The target, a globin family profile domain-containing protein: MKLSDLLSIHESLELAAERVDDLVPLVYERFFALRPDARALFGNDALGRGRMFNETLTMILECTQEVGYLEGIVEREVGDHREYGATLSMYESYFEAVVQAMQDAVGESWTPSHEESWRRQLKHLMSIVARHAQIADGPLNH

The starting binder, a nanobody numbered sequentially along its chain: EVQLVESGGGVVQPGGSLRLSCVASRIIIRFQRMAWYRQTPGNQRDWLATITSRGSANYADSVKGRFTVSRDNAKNTVYLQMNSLRPEDTALYYCRDGNGVYWGQGTLVTVSS

Modelled complex:
Amino acid sequence: MKLSDLLSIHESLELAAERVDDLVPLVYERFFALRPDARALFGNDALGRGRMFNETLTMILECTQEVGYLEGIVEREVGDHREYGATLSMYESYFEAVVQAMQDAVGESWTPSHEESWRRQLKHLMSIVARHAQIADGPLNH
Amino acid sequence: EVQLVESGGGVVQPGGSLRLSCVASRIIIRFQRMAWYRQTPGNQRDWLATITSRGSANYADSVKGRFTVSRDNAKNTVYLQMNSLRPEDTALYYCRDGNGVYWGQGTLVTVSS
């Protein structure tokens, strides 16, 4: 991870926190618009909403590679971890929703640098998620 | 694991003051709203106060003017300053993330003579 990306992302988060009361509802509003089927997983049960956002932030800001919280929720609710292709699609839409929510929250102060840094980091997070999904499908299940 | 740990409860006389703390771990509270609730025996948890990421606060009518919620983002901590305490404020006090996912274990406040 480049230091310049981390600084740009942190700047955008501080701007958002000064302008909105809570980022989590903004992210999920966008996520459910992109993925209505995700509403069944997170709808009236707030179990994973704040946790998934916190997982995303800690992966970015604390450089952790702990990706399993959303995957664990989907596995419990869907019942079969072998369907991680659907999980990958869900993560992709969620990360798009994060960028959209950040842009909405920062508003006129949103820069191309913010956009590029967020998109690079979320692409990196997708590569981590995809690697974990492949490990779960691995031959060692036998 | 995410933890919210309340402290600062105790026994105090009517008219007294207490300051409760809620220390969060493995959740970054800077970017989320946080809330305080309380529960008396045999009743549901009652909302008391919410503080936004911007630092704006809202209060239940029963505590408005007596209680003040604040946050220290550097310590990942939320506070509840309780002044002019009354016997009806006797309860178990909880903090919660504003998205309703995590609860603390609570800290007991007893207001009695």

The site spans two helical stretches of the target and the loop at V20, D21 and D22. It combines hydrophobic residues (L13, A17, L23, L57, L61) with acidic ones (E14, E18, D21, D22), and has R51 and N54 to one side. Every structure and outcome here is a computed prediction, with no binding measurement behind it. Changes always refer to the nanobody.

The first candidate, R33→P in CDR1, is predicted to bind better than the start. Arginine makes a salt bridge and a backbone hydrogen bond with target D22, whereas proline simply rests against it. In CDR2, T52 gains a hydrogen bond to target D21, and S53 trades its bond to target A17 for close contact. Proline's rigid ring may hold the loop in a favorable shape. This becomes the running best.

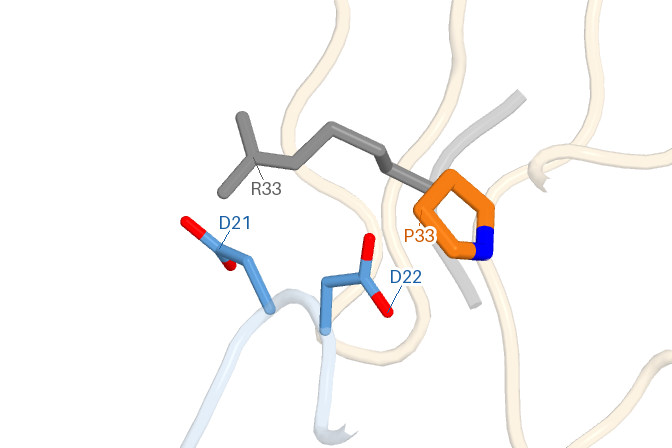
R33→P beside target D21 and D22, with the old side chain gray, the new one orange and target residues blue. These views use one predicted model apiece and draw its polar contacts as dashes; the discussion ignores those that don't recur across predictions.

With F31→S/R54→K, the candidate ranks far worse and has no reliable docking position. F31 in CDR1 lies against target L13, E14, A17, L57 and L61, while R54 in CDR2 covers target E18 to V20 and pairs with D21. Lysine keeps the charge, so stripping a large hydrophobic side chain down to serine is the likelier cause, though neither change is isolated.

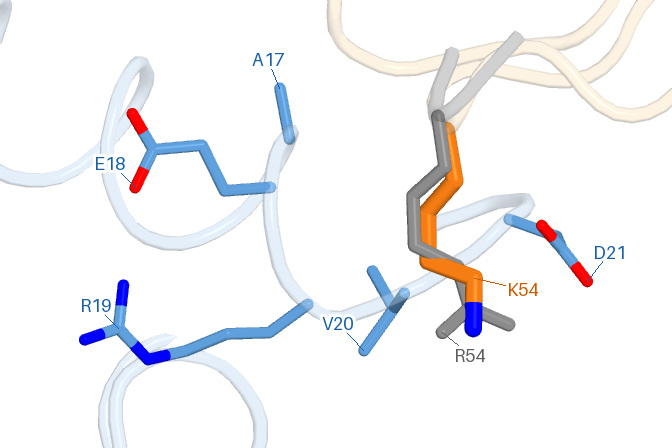
R54→K with target A17 through D21.

For A57→T/N99→I, predicted binding is much weaker, and the binder's placement becomes uncertain. A57 in CDR2 has no lasting contact, but N99 in CDR3 sits against target V24 and G50. A branched, nonpolar side chain may fit poorly there.

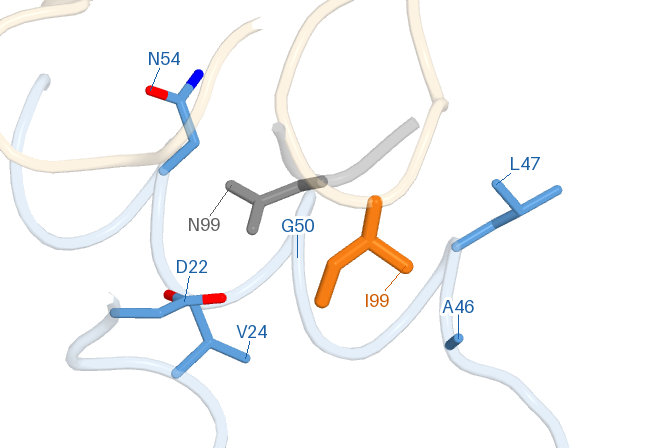
N99→I among target D22, V24, A46, L47, G50 and N54.

Q32→D/N99→I also ranks far worse, without a dependable pose. Q32 in CDR1 only grazes target N54, and aspartate adds negative charge near an acidic site. The recurrence of isoleucine casts suspicion on position 99 without proving it responsible.

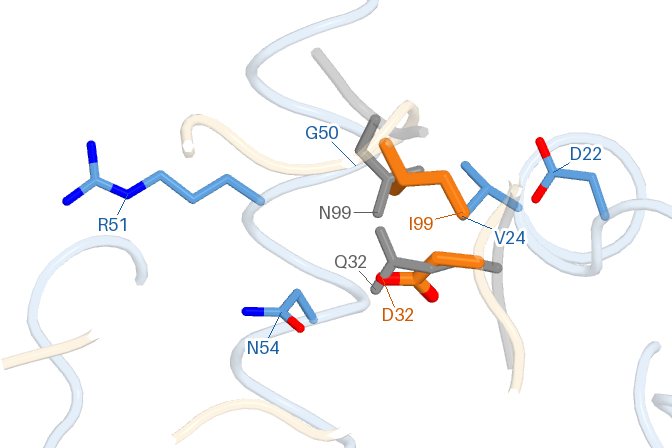
Q32→D/N99→I laid onto the earlier design's pose, with target D22, V24, G50, R51 and N54.

P33→N/N99→F is predicted to bind far worse, and no clear complex emerges. It removes the proline beside target D22 and puts a bulky ring where asparagine meets target V24 and G50. Either could hurt.

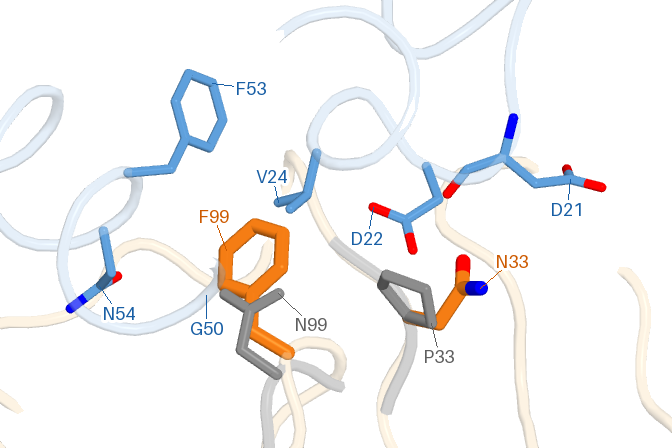
P33→N/N99→F near target D21, D22, V24, G50, F53 and N54.

Under R26→Y/S56→F, the modelled interaction gets much weaker and its geometry is unresolved. R26 in CDR1 only brushes target T58 and E62, as S56 in CDR2 does target D21. Such faint contacts do not explain the loss, although phenylalanine would be a poor partner for that aspartate.

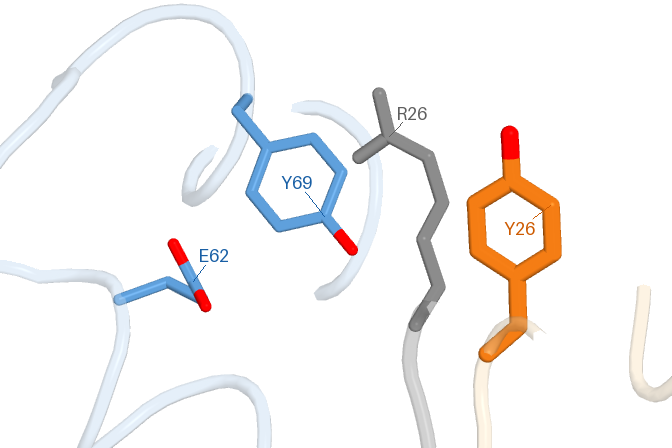
R26→Y near target E62 and Y69.

R26→Y/R30→N/R54→K ranks far worse, with no trustworthy arrangement of the chains. Asparagine cannot reproduce the salt bridge from CDR1's R30 to target E14, and the binder loses positive charge overall. The accompanying changes both appeared in earlier poor candidates, so the cause stays open.

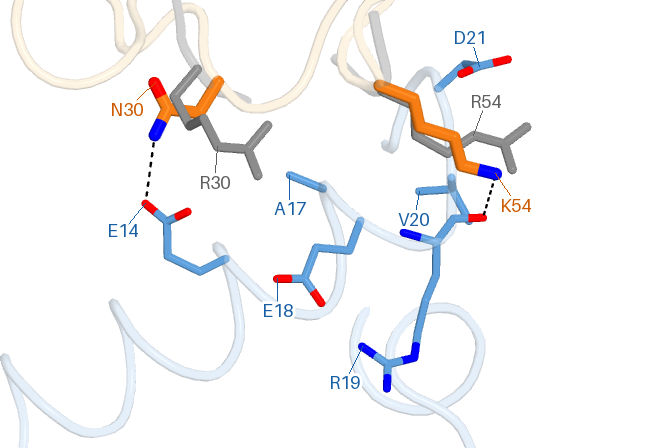
R30→N/R54→K with target E14 and A17 through D21.

R54→Q/Y102→L gives much weaker predicted binding and cannot be placed with confidence. Glutamine lacks the charge that pairs with target D21, while Y102 in CDR3 only skims target R51 and N54. Their separate effects are unknown.

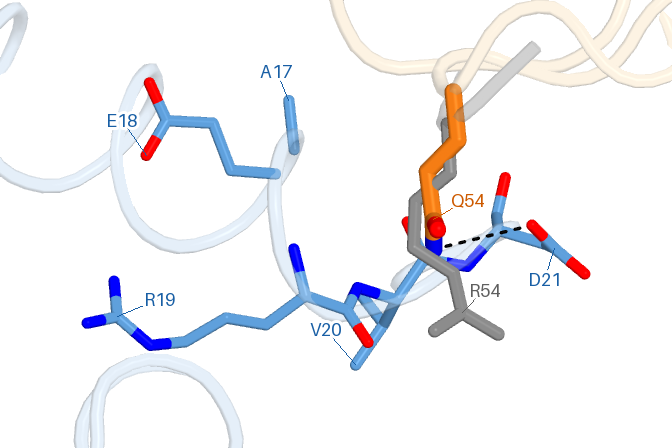
R54→Q alongside target A17 through D21.

Q32→N ranks better and becomes the running best. The amide is retained on a shorter side chain, and both versions make only marginal contact with target N54. The contacts do not account for the gain.

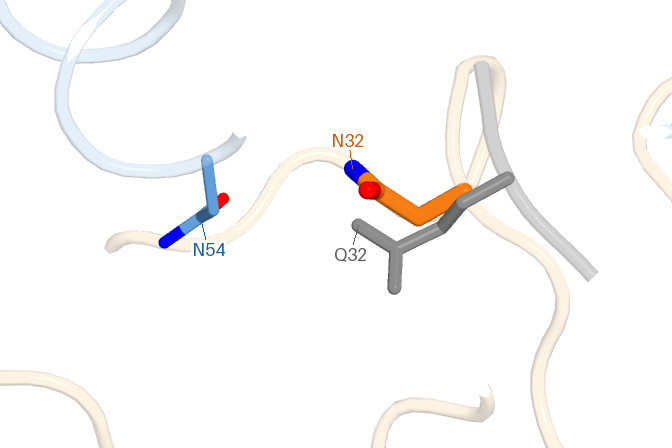
Q32→N next to target N54.

With R26→W/F31→M/S56→N, the modelled interaction gets stronger. In the running best, R26 forms a salt bridge with target E66; tryptophan instead lies across target H10, L13, E14 and L61. Methionine keeps phenylalanine's contacts with L13 and A17, gives up H10, E14 and L61, and reaches L23 and L57. The binder's I27 shifts from target N54 to L57, T58 and L61, while its I28 leaves L61. In CDR2, N56 hydrogen-bonds to target D21, which serine hardly reached. Fuller coverage of the hydrophobic patch plausibly helps, but the credit is shared, and all three changes carry forward.

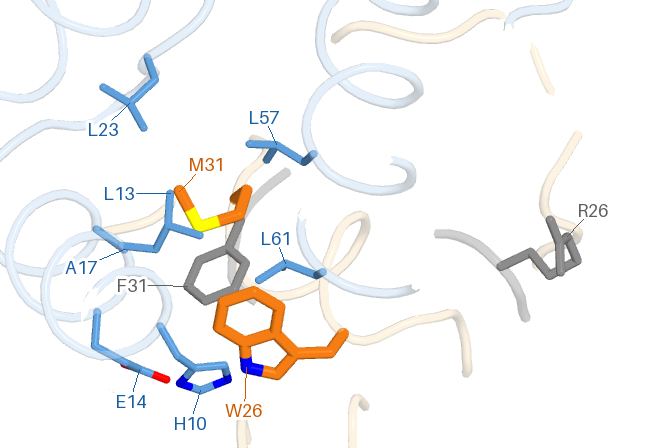
R26→W/F31→M against target H10, L13, E14, A17, L23, L57 and L61.

The reversal P33→R is predicted to bind far worse. The salt bridge to target D22 returns and the binder's S53 bonds to the backbone of target V20, but its M31 loses contact with target L23. Both direct comparisons favor proline, suggesting that loop shape matters more here than charge pairing.

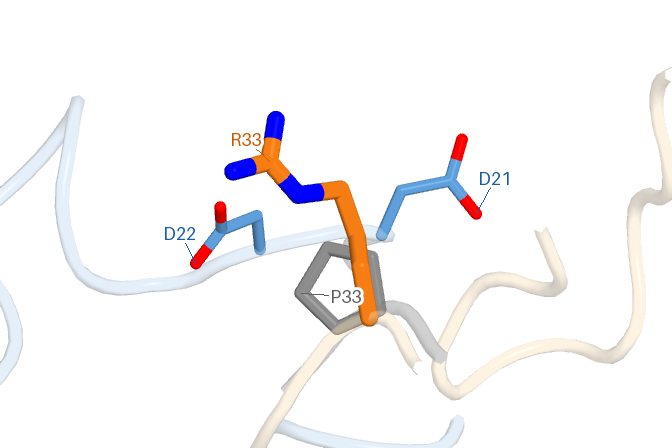
P33→R beside target D21 and D22.

R54→N leaves predicted binding about the same, so the running best keeps arginine. Asparagine replaces the salt bridge to target D21 with a hydrogen bond and loses target R19, but preserves the backbone bond to A17 and contact with E18 and V20. Neighboring S53 adds bonds to the target backbone at A17 and V20, perhaps compensating. A positive charge at binder position 54 therefore seems dispensable in this setting.

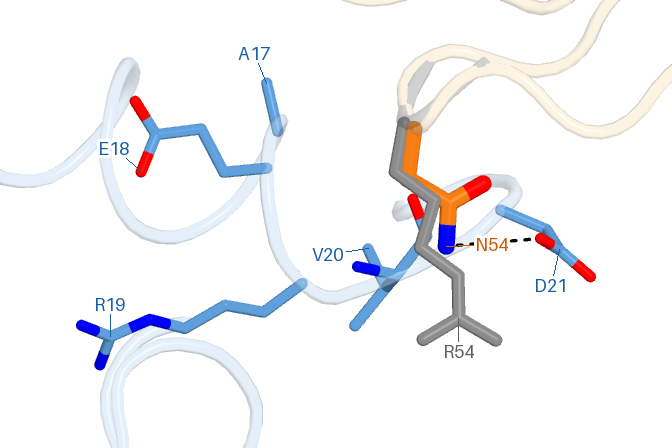
R54→N with target A17 through D21.

In CDR3, G100→V/V101→G ranks better and is carried forward. Glycine at 100 has no stable contact, whereas valine leans on target R51 and N54 and bonds to R51 through its backbone. Position 101 largely lets go of target L47. Elsewhere, the binder's R54 gains a backbone bond to target V20, while M31 loses target L23 and D97 loses its bond to target N54. A side chain seems more useful at 100 than at 101, though the two changes are only tested together.

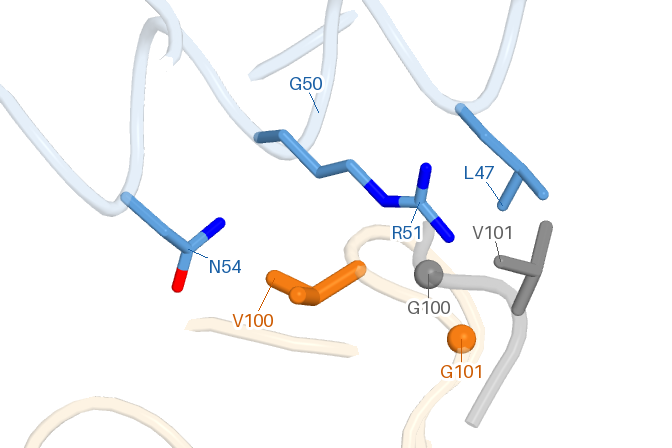
G100→V/V101→G near target L47, G50, R51 and N54.

Predicted binding is much weaker for R30→K/S53→A/N56→T. Lysine keeps the salt bridge to target E14 but loses arginine's close fit against E14 and A17. Alanine, lacking serine's hydroxyl, keeps only the backbone-to-backbone bond with target D21 and no longer touches A17. Threonine still bonds to D21, but the binder's W26 pulls away from target L13 and E14. Conservative changes can together loosen an interface even when its salt bridge survives.

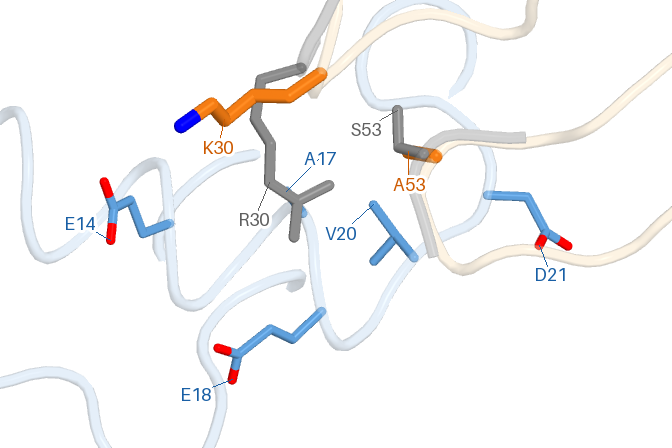
R30→K/S53→A with target E14, A17, E18, V20 and D21.

V100→Q/Y102→L is predicted to bind better and becomes the running best. Glutamine retains valine's contacts with target R51 and N54 and adds a hydrogen bond to N54, although the binder's R54 loses its backbone bond to target V20. Neither residue at 102 contacts the target consistently. The new amide bond is a plausible explanation, but leucine could contribute indirectly.

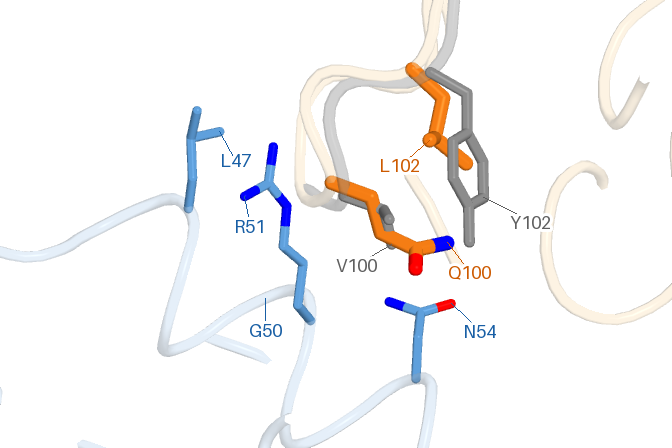
V100→Q/Y102→L near target L47, G50, R51 and N54.

With Q100→E, the modelled interaction gets weaker, so glutamine stays. Glutamate still touches target R51 and N54 and bonds to N54, and the binder's I27 regains contact with N54. However, the backbone bond to R51 disappears and no salt bridge replaces it. Nearby target E55 may make the negative charge unwelcome.

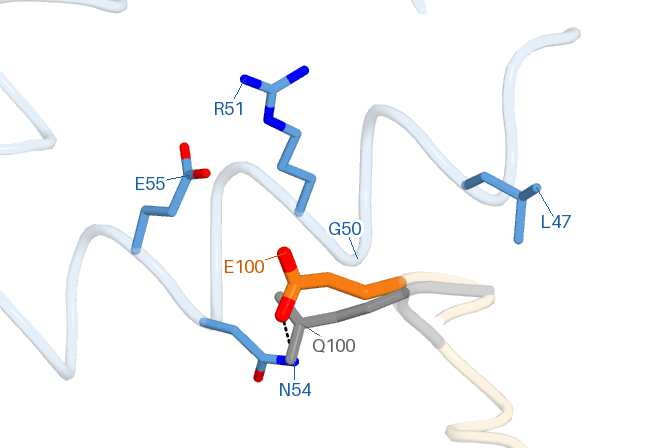
Q100→E with target L47, G50, R51, N54 and E55.

The best design overall carries R26→W/F31→M/Q32→N/R33→P/S56→N/G100→Q/V101→G/Y102→L. It ranks far better than the start and has a confidently predicted interface.

Its sequence is: EVQLVESGGGVVQPGGSLRLSCVASWIIIRMNPMAWYRQTPGNQRDWLATITSRGNANYADSVKGRFTVSRDNAKNTVYLQMNSLRPEDTALYYCRDGNQGLWGQGTLVTVSS

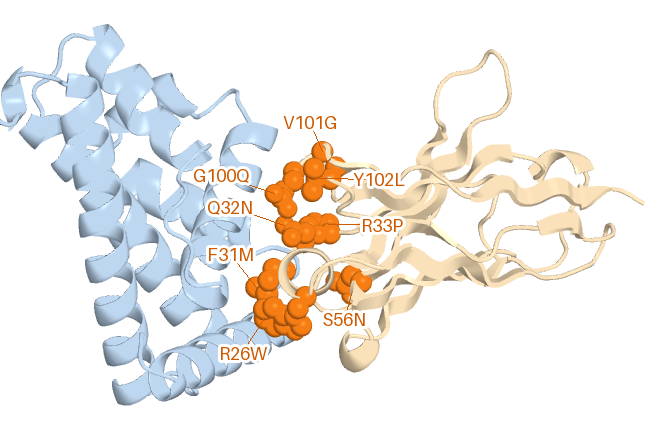
The final complex, with the target pale blue, the binder pale orange and side chains that differ from the start as orange spheres.

The predictions favor a binder whose CDR1 covers target L13, A17, L23, L57 and L61 with substantial hydrophobic side chains, here W26, I27 and M31. R30 pairs with target E14, and proline is preferred at 33 beside target D22. CDR2 surrounds target D21 with hydrogen-bonding residues: T52, S53, N56 and either arginine or asparagine at 54. Neutral amides suit the remaining polar surface, with N32 and Q100 bonding to target N54 in the final model, and N99 to target D22.

The clearest things to avoid are arginine at binder position 33 and glutamate at 100. Serine at 31, hydrophobic residues at 99 and replacements for R30 or S53 also look risky, although they appear only in combinations. Across this site, the predictions tend to reward close fit and well-placed hydrogen bonds more than added charge.